A helical tyrosine, offering both an aromatic face and a hydrogen-bonding hydroxyl, stood out in the binding site on this target, a bacterial VapC family toxin from a type II toxin-antitoxin system. The surface around it was mostly helical too, mixing hydrophobic and charged side chains. The binder was a nanobody of 118 residues. All the structures and binding effects described here were computed, and none was measured.

Target sequence: MKTKRLLDSYAVLAYLNGEPAAEAVEQAMKDAEDSGSSLLMSEINIGEVYYILSRKRGPEKADYFFDTILKGLPIEGLPVDFSLILQASRLKAKYPLSYADCFAAAQAIRSEASILTGDPEFKAVEELVTIEWLA

Starting nanobody: EVQLVESGGGLVQPGGSLTLSCAASGFIFRFHIMAWYRQAPGKKRELVAAINIGGSTEYMDSVKGRFTISRDNAKNSVYLQMNSLRAEDTAVYYCARIYGSDGDKPSWGQGTLVTVSS

A model of the two together, with the target as the first chain:
Amino acid sequence: MKTKRLLDSYAVLAYLNGEPAAEAVEQAMKDAEDSGSSLLMSEINIGEVYYILSRKRGPEKADYFFDTILKGLPIEGLPVDFSLILQASRLKAKYPLSYADCFAAAQAIRSEASILTGDPEFKAVEELVTIEWLA
Amino acid sequence: EVQLVESGGGLVQPGGSLTLSCAASGFIFRFHIMAWYRQAPGKKRELVAAINIGGSTEYMDSVKGRFTISRDNAKNSVYLQMNSLRAEDTAVYYCARIYGSDGDKPSWGQGTLVTVSS
């Protein structure tokens, strides 16, 4: 059946940069499409990818990612409400994660999804959420 | 593993037309930006046209209105329709799979020569 899977910024950047993990991200996207669903991603982490691309490649490349590439992929952006902010903030207070990673974790917990990532910071929350490691 | 095979190049008169084709294998084609680059002797390889995952296109200024990039995800193929060809379009044309932007690591085909002369 459909186990929901959530991407963090690491996973999307690996795909965009053609890193070794890109093939696994591509396969996850294919699997979601084939089952009539989408991979999940917090809008906070979409914004993180935008910021990283804007710093590294300039704002035009970041706009291209948001307006063109992302909309062509089977990725559903999850909005952030205040109760999610509190959930992420409680994780930030307790676990050694960046704030952006706390949003990915909070979204995954709320959605009963696994997190697809290669960012080792997520080891801190393996007790709370299933991590699918990308290498 | 990744293979990009270009075809359709040749000799054509100014004002003429050619269609370039690129057959792709070894990756999930529909999840990649595909592009055509060209390289004239003694010059750097330059982007000619790109087509995004969702089908939107970009063109270098000098080919806008004359060249059309397209893709067929069912056939794992990308095409370049070149109309109103000019002598300055003479180059080896390369099919490319690209990630993100100019700084990415494109995968390249072998190239197909287009010569525009009388």

In the starting model, the nanobody's CDR1 reached that tyrosine, Y15, and lay along the target helix carrying E26, M29, K30 and E33. CDR2 met the target between Y64 and L73, while CDR3 touched L16, N17, G18 and K61. Each mutant was made from, and compared with, the best design up to that point, called the working design.

## Mutant I33L

For the I33L mutant, predicted binding was about the same as for the starting nanobody. In CDR1, isoleucine had rested against target I69, whereas leucine leaned on target Y64. One hydrophobic contact apparently stood in for another, and the mutation was not kept.

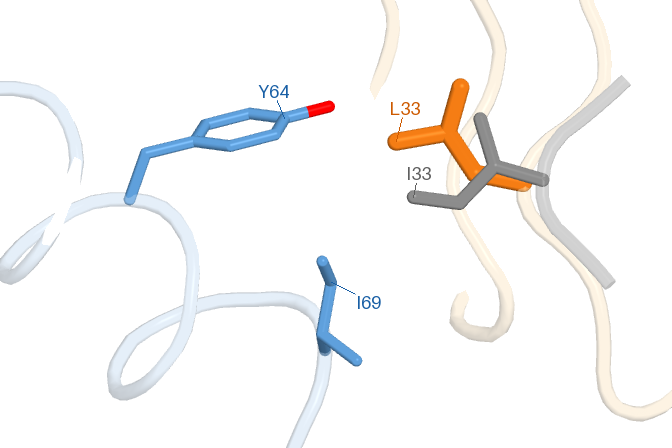
I33L is shown with the old side chain in gray, the new one in orange, and target Y64 and I69 in blue. Throughout, dashed lines are the polar contacts of just the one model drawn; only those that persist from model to model count as bonds in the text.

## Mutant F31G

F31G was predicted to be strongly unfavorable for binding. This CDR1 phenylalanine had nestled among target M29, K30, E33 and P74, with its backbone hydrogen-bonded to Y15. The glycine mutant could not be placed reliably on the target. Removing the ring probably cost that packing and loosened the loop as well.

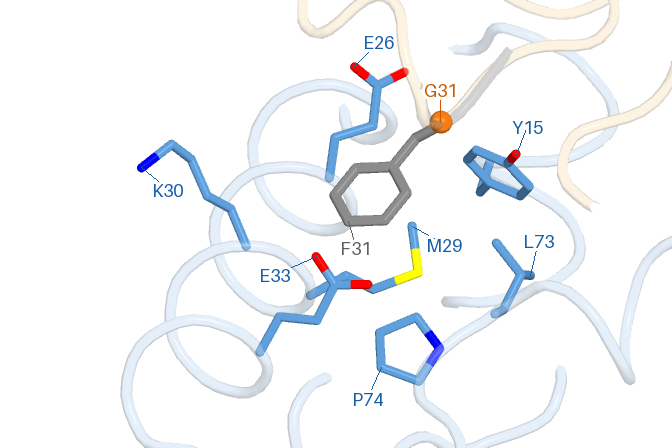
F31G is laid onto the earlier design's pose, near target Y15, M29, K30 and P74.

## Mutant F31N

The model suggested that F31N left affinity for the target far lower than before. No dependable binding geometry emerged, so there were no new contacts to inspect. A short, polar amide was presumably a poor match for the nonpolar surfaces of target M29 and P74.

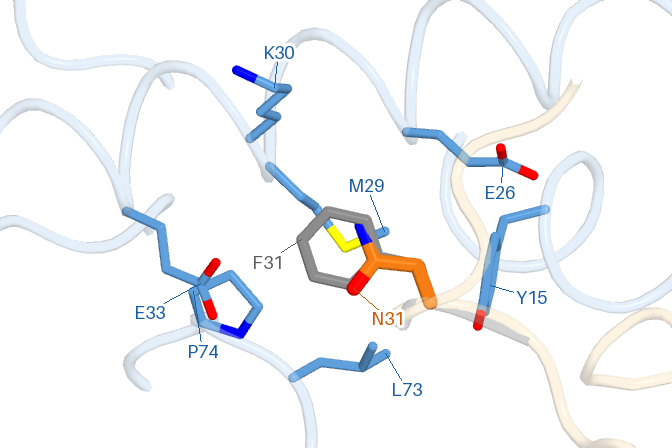
F31N is overlaid on the earlier design's pose, with target Y15, M29, E33 and P74.

## Mutant F31D

Taken alone, F31D might well bind far less tightly than the working design, according to the prediction. Its position on the target was uncertain. Had aspartate sat where the ring did, it would have brought a negative charge against hydrophobic groups and close to target E33, both likely penalties.

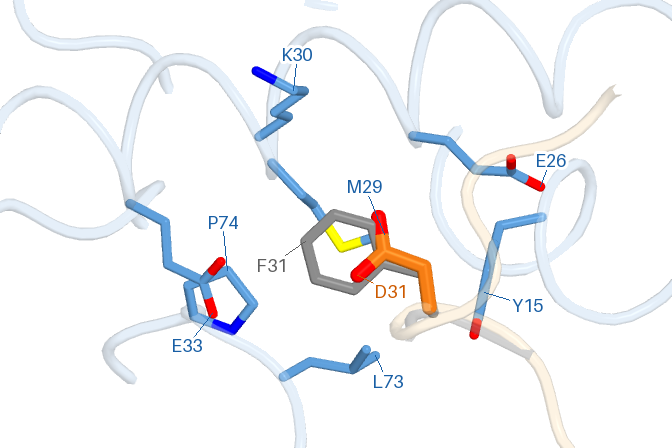
F31D is set on the earlier design's pose, among target E26, M29, K30 and E33.

## Mutant F31H

In the F31H mutant, the nanobody's predicted hold on the target was much weaker, and the modelled complex was unreliable. Histidine preserved a flat aromatic ring, but a smaller and more polar one. Aromatic character alone therefore seemed insufficient for the patch around target M29 and P74.

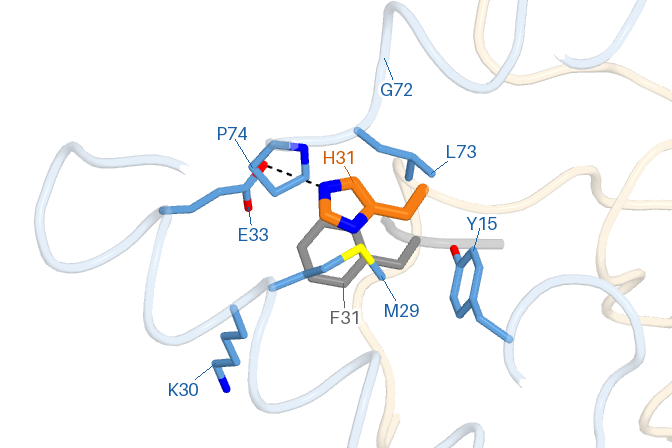
F31H is shown with target Y15, M29, K30, L73 and P74.

## Mutant F31K

What F31K did to computed binding was weaken it severely. Again, no trustworthy arrangement was found. Lysine has a sizeable hydrocarbon stretch, but it is flexible and ends in a charge that is costly to bury, especially beside the target's K30. The working design retained F31.

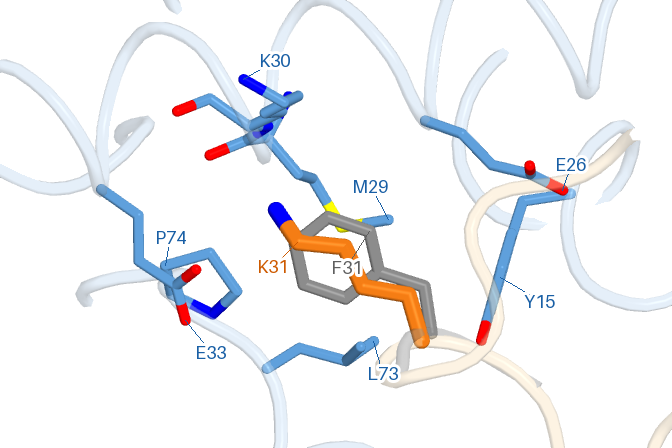
F31K is superimposed on the earlier design's pose, beside target M29, K30, E33 and P74.

## Mutant R30K

For the R30K mutant, the modelled interface bound much as before. Lysine at this CDR1 position preserved the salt bridge that arginine had made with target E33, suggesting that either positive group could serve. Elsewhere, binder I33 picked up target Y64, while F31 lost touch with target E33 and Y99 with target N17. Arginine stayed.

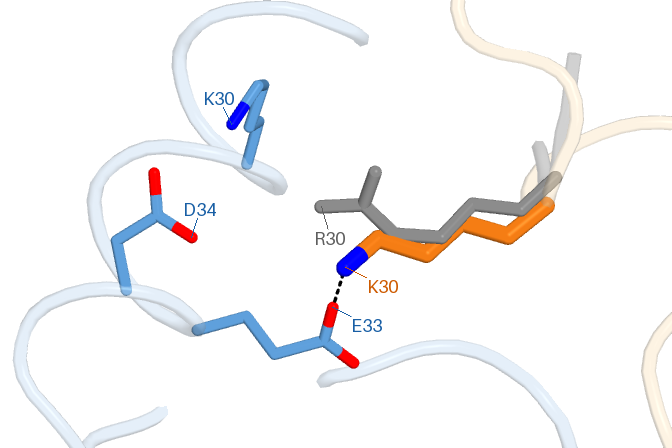
R30K in the binder is shown with target K30, E33 and D34.

## Mutant F31W

F31W was roughly neutral for predicted binding. Tryptophan kept the backbone hydrogen bond to target Y15 and the packing against M29, K30, E33 and P74, and extended to E26 and L73. Binder E58 gained a salt bridge to target K61, while N52 and Y99 lost their packing against target T68 and N17, respectively. A large, mostly hydrophobic aromatic ring seemed to be what this patch required, but extra bulk brought no net benefit, and F31 remained.

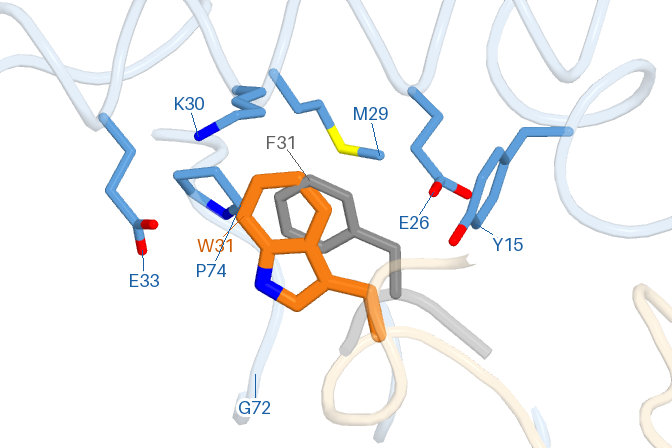
F31W is shown among target Y15, E26, M29, K30, E33 and P74.

## Mutant H32R

The model suggested that H32R left affinity higher than before. The CDR1 histidine had touched target E26 and hydrogen-bonded to it; arginine made a salt bridge with that glutamate and lay against Y15. A full positive charge probably suited the carboxylate better.

Nearby, binder I28 reached target Q27, and R30 hydrogen-bonded to the backbone of target G72, although F31 slipped off target E33 and Y99 off target N17. H32R was carried into the working design.

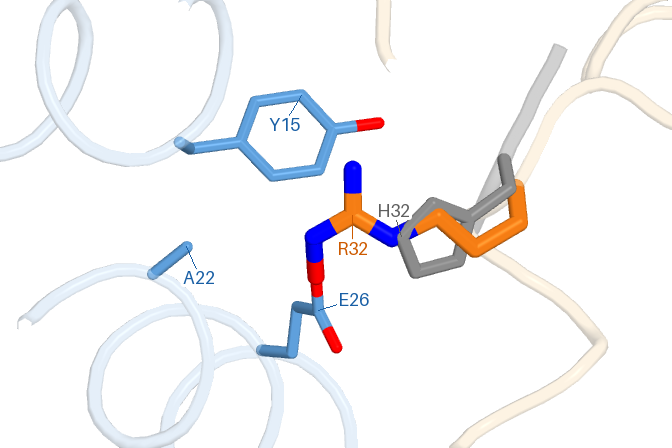
H32R is shown with target Y15, A22 and E26.

## Mutant R32D

On its own, R32D was expected to bind far less tightly than the new working design. It removed the arginine that had engaged target E26 and Y15, and left no convincing placement of the nanobody. Repulsion between aspartate and E26 was the natural explanation, and R32 was retained.

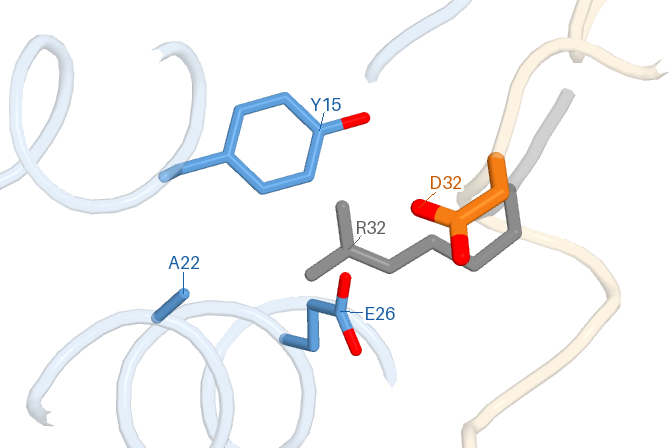
R32D is shown beside target Y15, A22 and E26.

## Mutant S101I

In the S101I mutant, the nanobody's computed hold on the target was stronger. The CDR3 serine had only grazed target K61. Isoleucine settled among K61, Y64, F65 and I69, and its backbone hydrogen-bonded to that of target L16. The branched side chain likely covered hydrophobic surface that serine was too small and polar to use. S101I joined H32R in the working design.

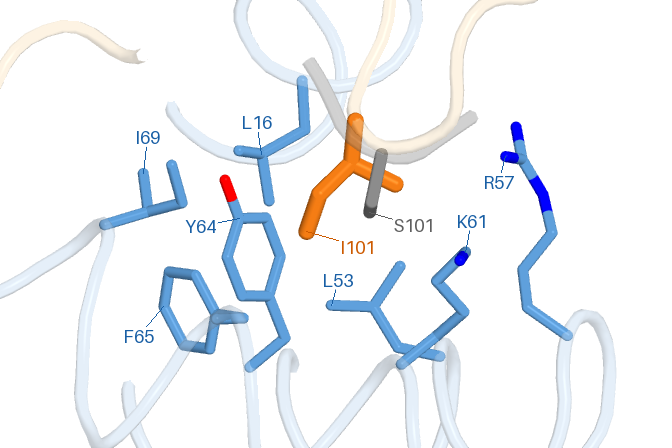
S101I is shown with target L16, K61, Y64, F65 and I69.

## Mutant N52K

The predicted effect of N52K was to weaken binding greatly. In the working design, this CDR2 asparagine hydrogen-bonded to target Y64; with lysine, the complex could not be modelled with confidence. A long, charged side chain may have been unable to fit where the compact amide had bonded. The mutation was dropped.

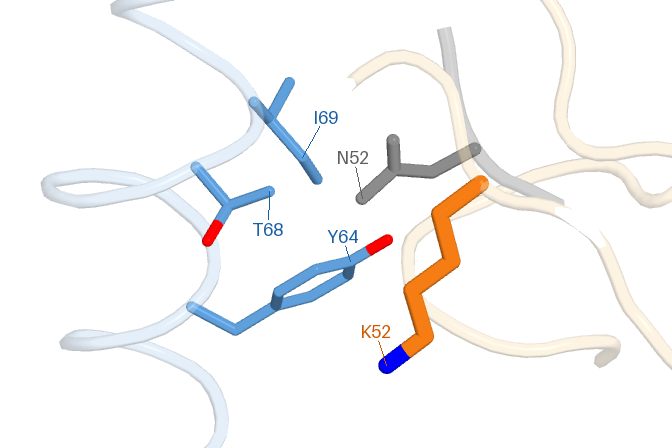
N52K is shown with target Y64, T68 and I69.

## Mutant R32Y

For the R32Y mutant, the interface was predicted to bind worse. Tyrosine still lay against target E26, but offered a neutral hydrogen bond in place of the salt bridge, much as histidine had. Binder N52 also exchanged its hydrogen bond to target Y64 for packing against T68. The result fitted a preference for positive charge opposite E26, and arginine stayed.

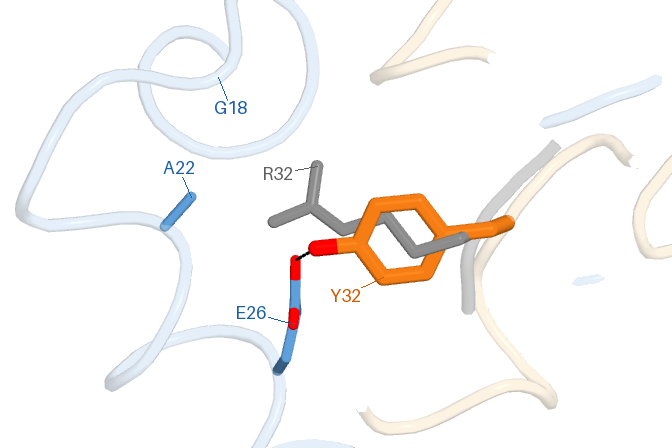
R32Y is shown with target G18, A22 and E26.

## Mutant N52M

N52M was highly unfavorable for modelled binding. Methionine remained in contact with target Y64, but the hydrogen bond was gone. Together with the lysine result, this suggested that the position needed a short, polar side chain with the right geometry, for which hydrophobic contact was no substitute. N52 was kept.

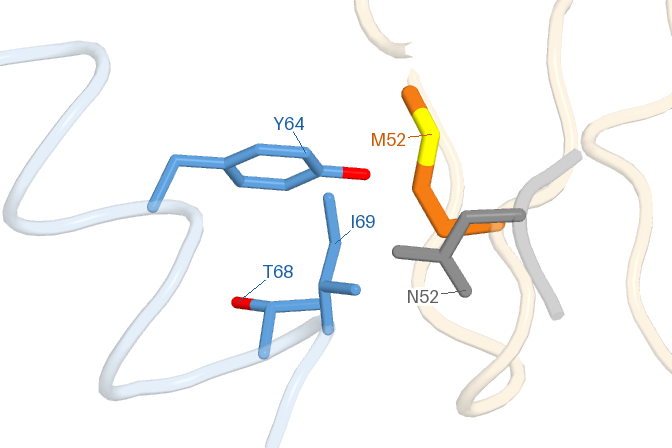
N52M is shown beside target Y64, T68 and I69.

## Mutant I53M

The model indicated that I53M raised affinity for the target. Both side chains at this CDR2 position touched target I69 and L73, but methionine gave up G72 and reached Y15. Its longer, unbranched chain plausibly fitted further into this hydrophobic patch.

Binder N52 also gained a hydrogen bond to target T68, and S56 came to rest on the same threonine, while I101 lost contact with target Y64. I53M was added to the working design.

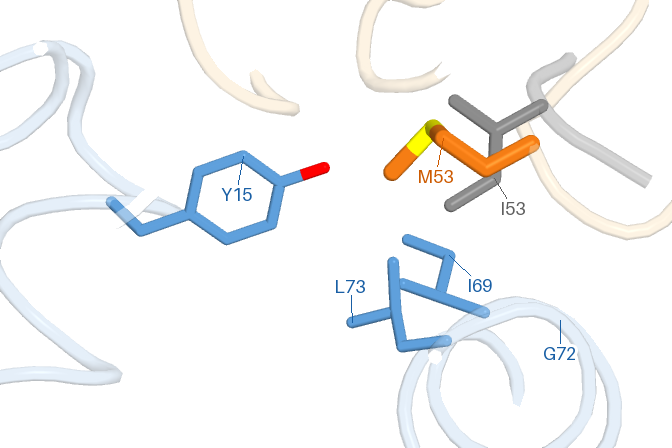
I53M in the binder is shown with target Y15, I69, G72 and L73.

## Mutant F31L

Taken alone, F31L looked in the prediction to bind much less tightly than the working design. The phenylalanine had by then been lying against target Y15, M29, K30, L73 and P74, whereas leucine gave no reliable complex. Hydrophobicity apparently could not replace the broad, flat face of the ring, so F31 stayed.

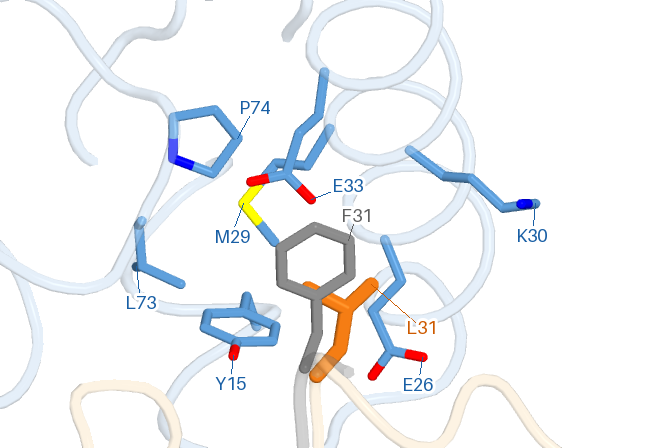
F31L is laid onto the earlier design's pose, with target Y15, M29, K30, L73 and P74.

## Mutant E58Y

In the E58Y mutant, the predicted hold on the target was essentially unchanged. Neither glutamate nor tyrosine at this CDR2 position made a persistent contact with the target, which probably explained the indifference. Binder I101 regained target Y64 without evident benefit, and the mutation was not kept.

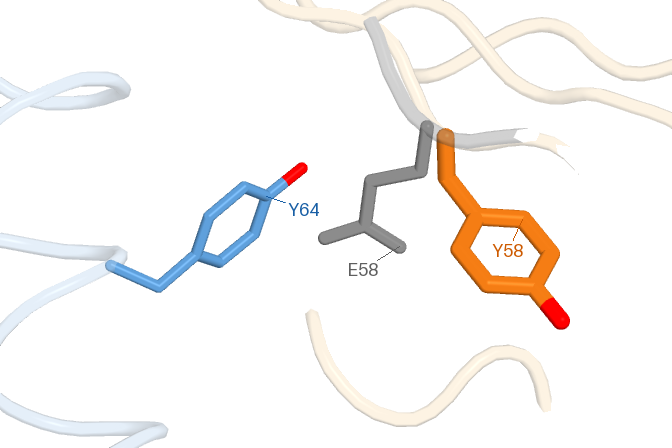
E58Y is shown with target Y64.

## The resulting design

The best design overall was H32R+I53M+S101I, predicted to bind far better than the starting nanobody, with a confidently modelled interface.

Final nanobody: EVQLVESGGGLVQPGGSLTLSCAASGFIFRFRIMAWYRQAPGKKRELVAAINMGGSTEYMDSVKGRFTISRDNAKNSVYLQMNSLRAEDTAVYYCARIYGIDGDKPSWGQGTLVTVSS

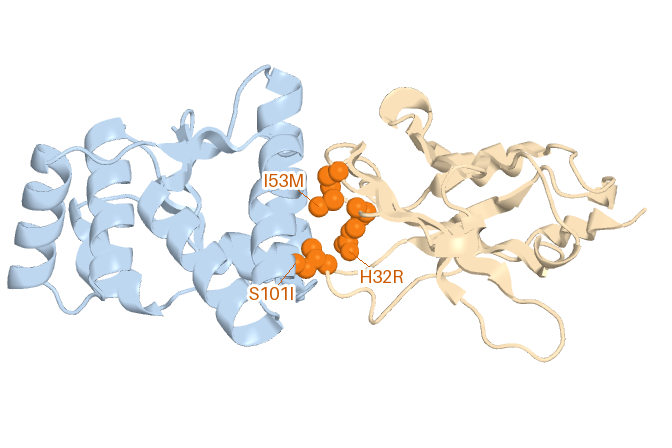
The whole final complex is shown with the target in pale blue, the binder in pale orange, and the side chains changed by H32R+I53M+S101I as orange spheres.

The predictions favored a large, hydrophobic aromatic at binder position 31, either phenylalanine or tryptophan, lying against target M29, K30 and P74. They favored positive charges on both sides of it: arginine or lysine at 30 for target E33, and arginine at 32 for target E26.

In CDR2, they preferred asparagine at 52, hydrogen-bonded to target Y64 and T68, and methionine at 53, against target Y15, I69 and L73. In CDR3, they preferred isoleucine to serine at 101, where it ended up among target L16, L53, K61 and I69. Binder I28, S56 and Y99 completed the interface along with D102, which formed a salt bridge to target R57, but these positions were never varied.

Leucine at binder position 33 and tyrosine at 58 made little predicted difference. The things to avoid, by these predictions, were a small, polar, charged or merely aliphatic residue at 31, a neutral or especially an acidic residue at 32, and a long side chain in place of the amide at 52.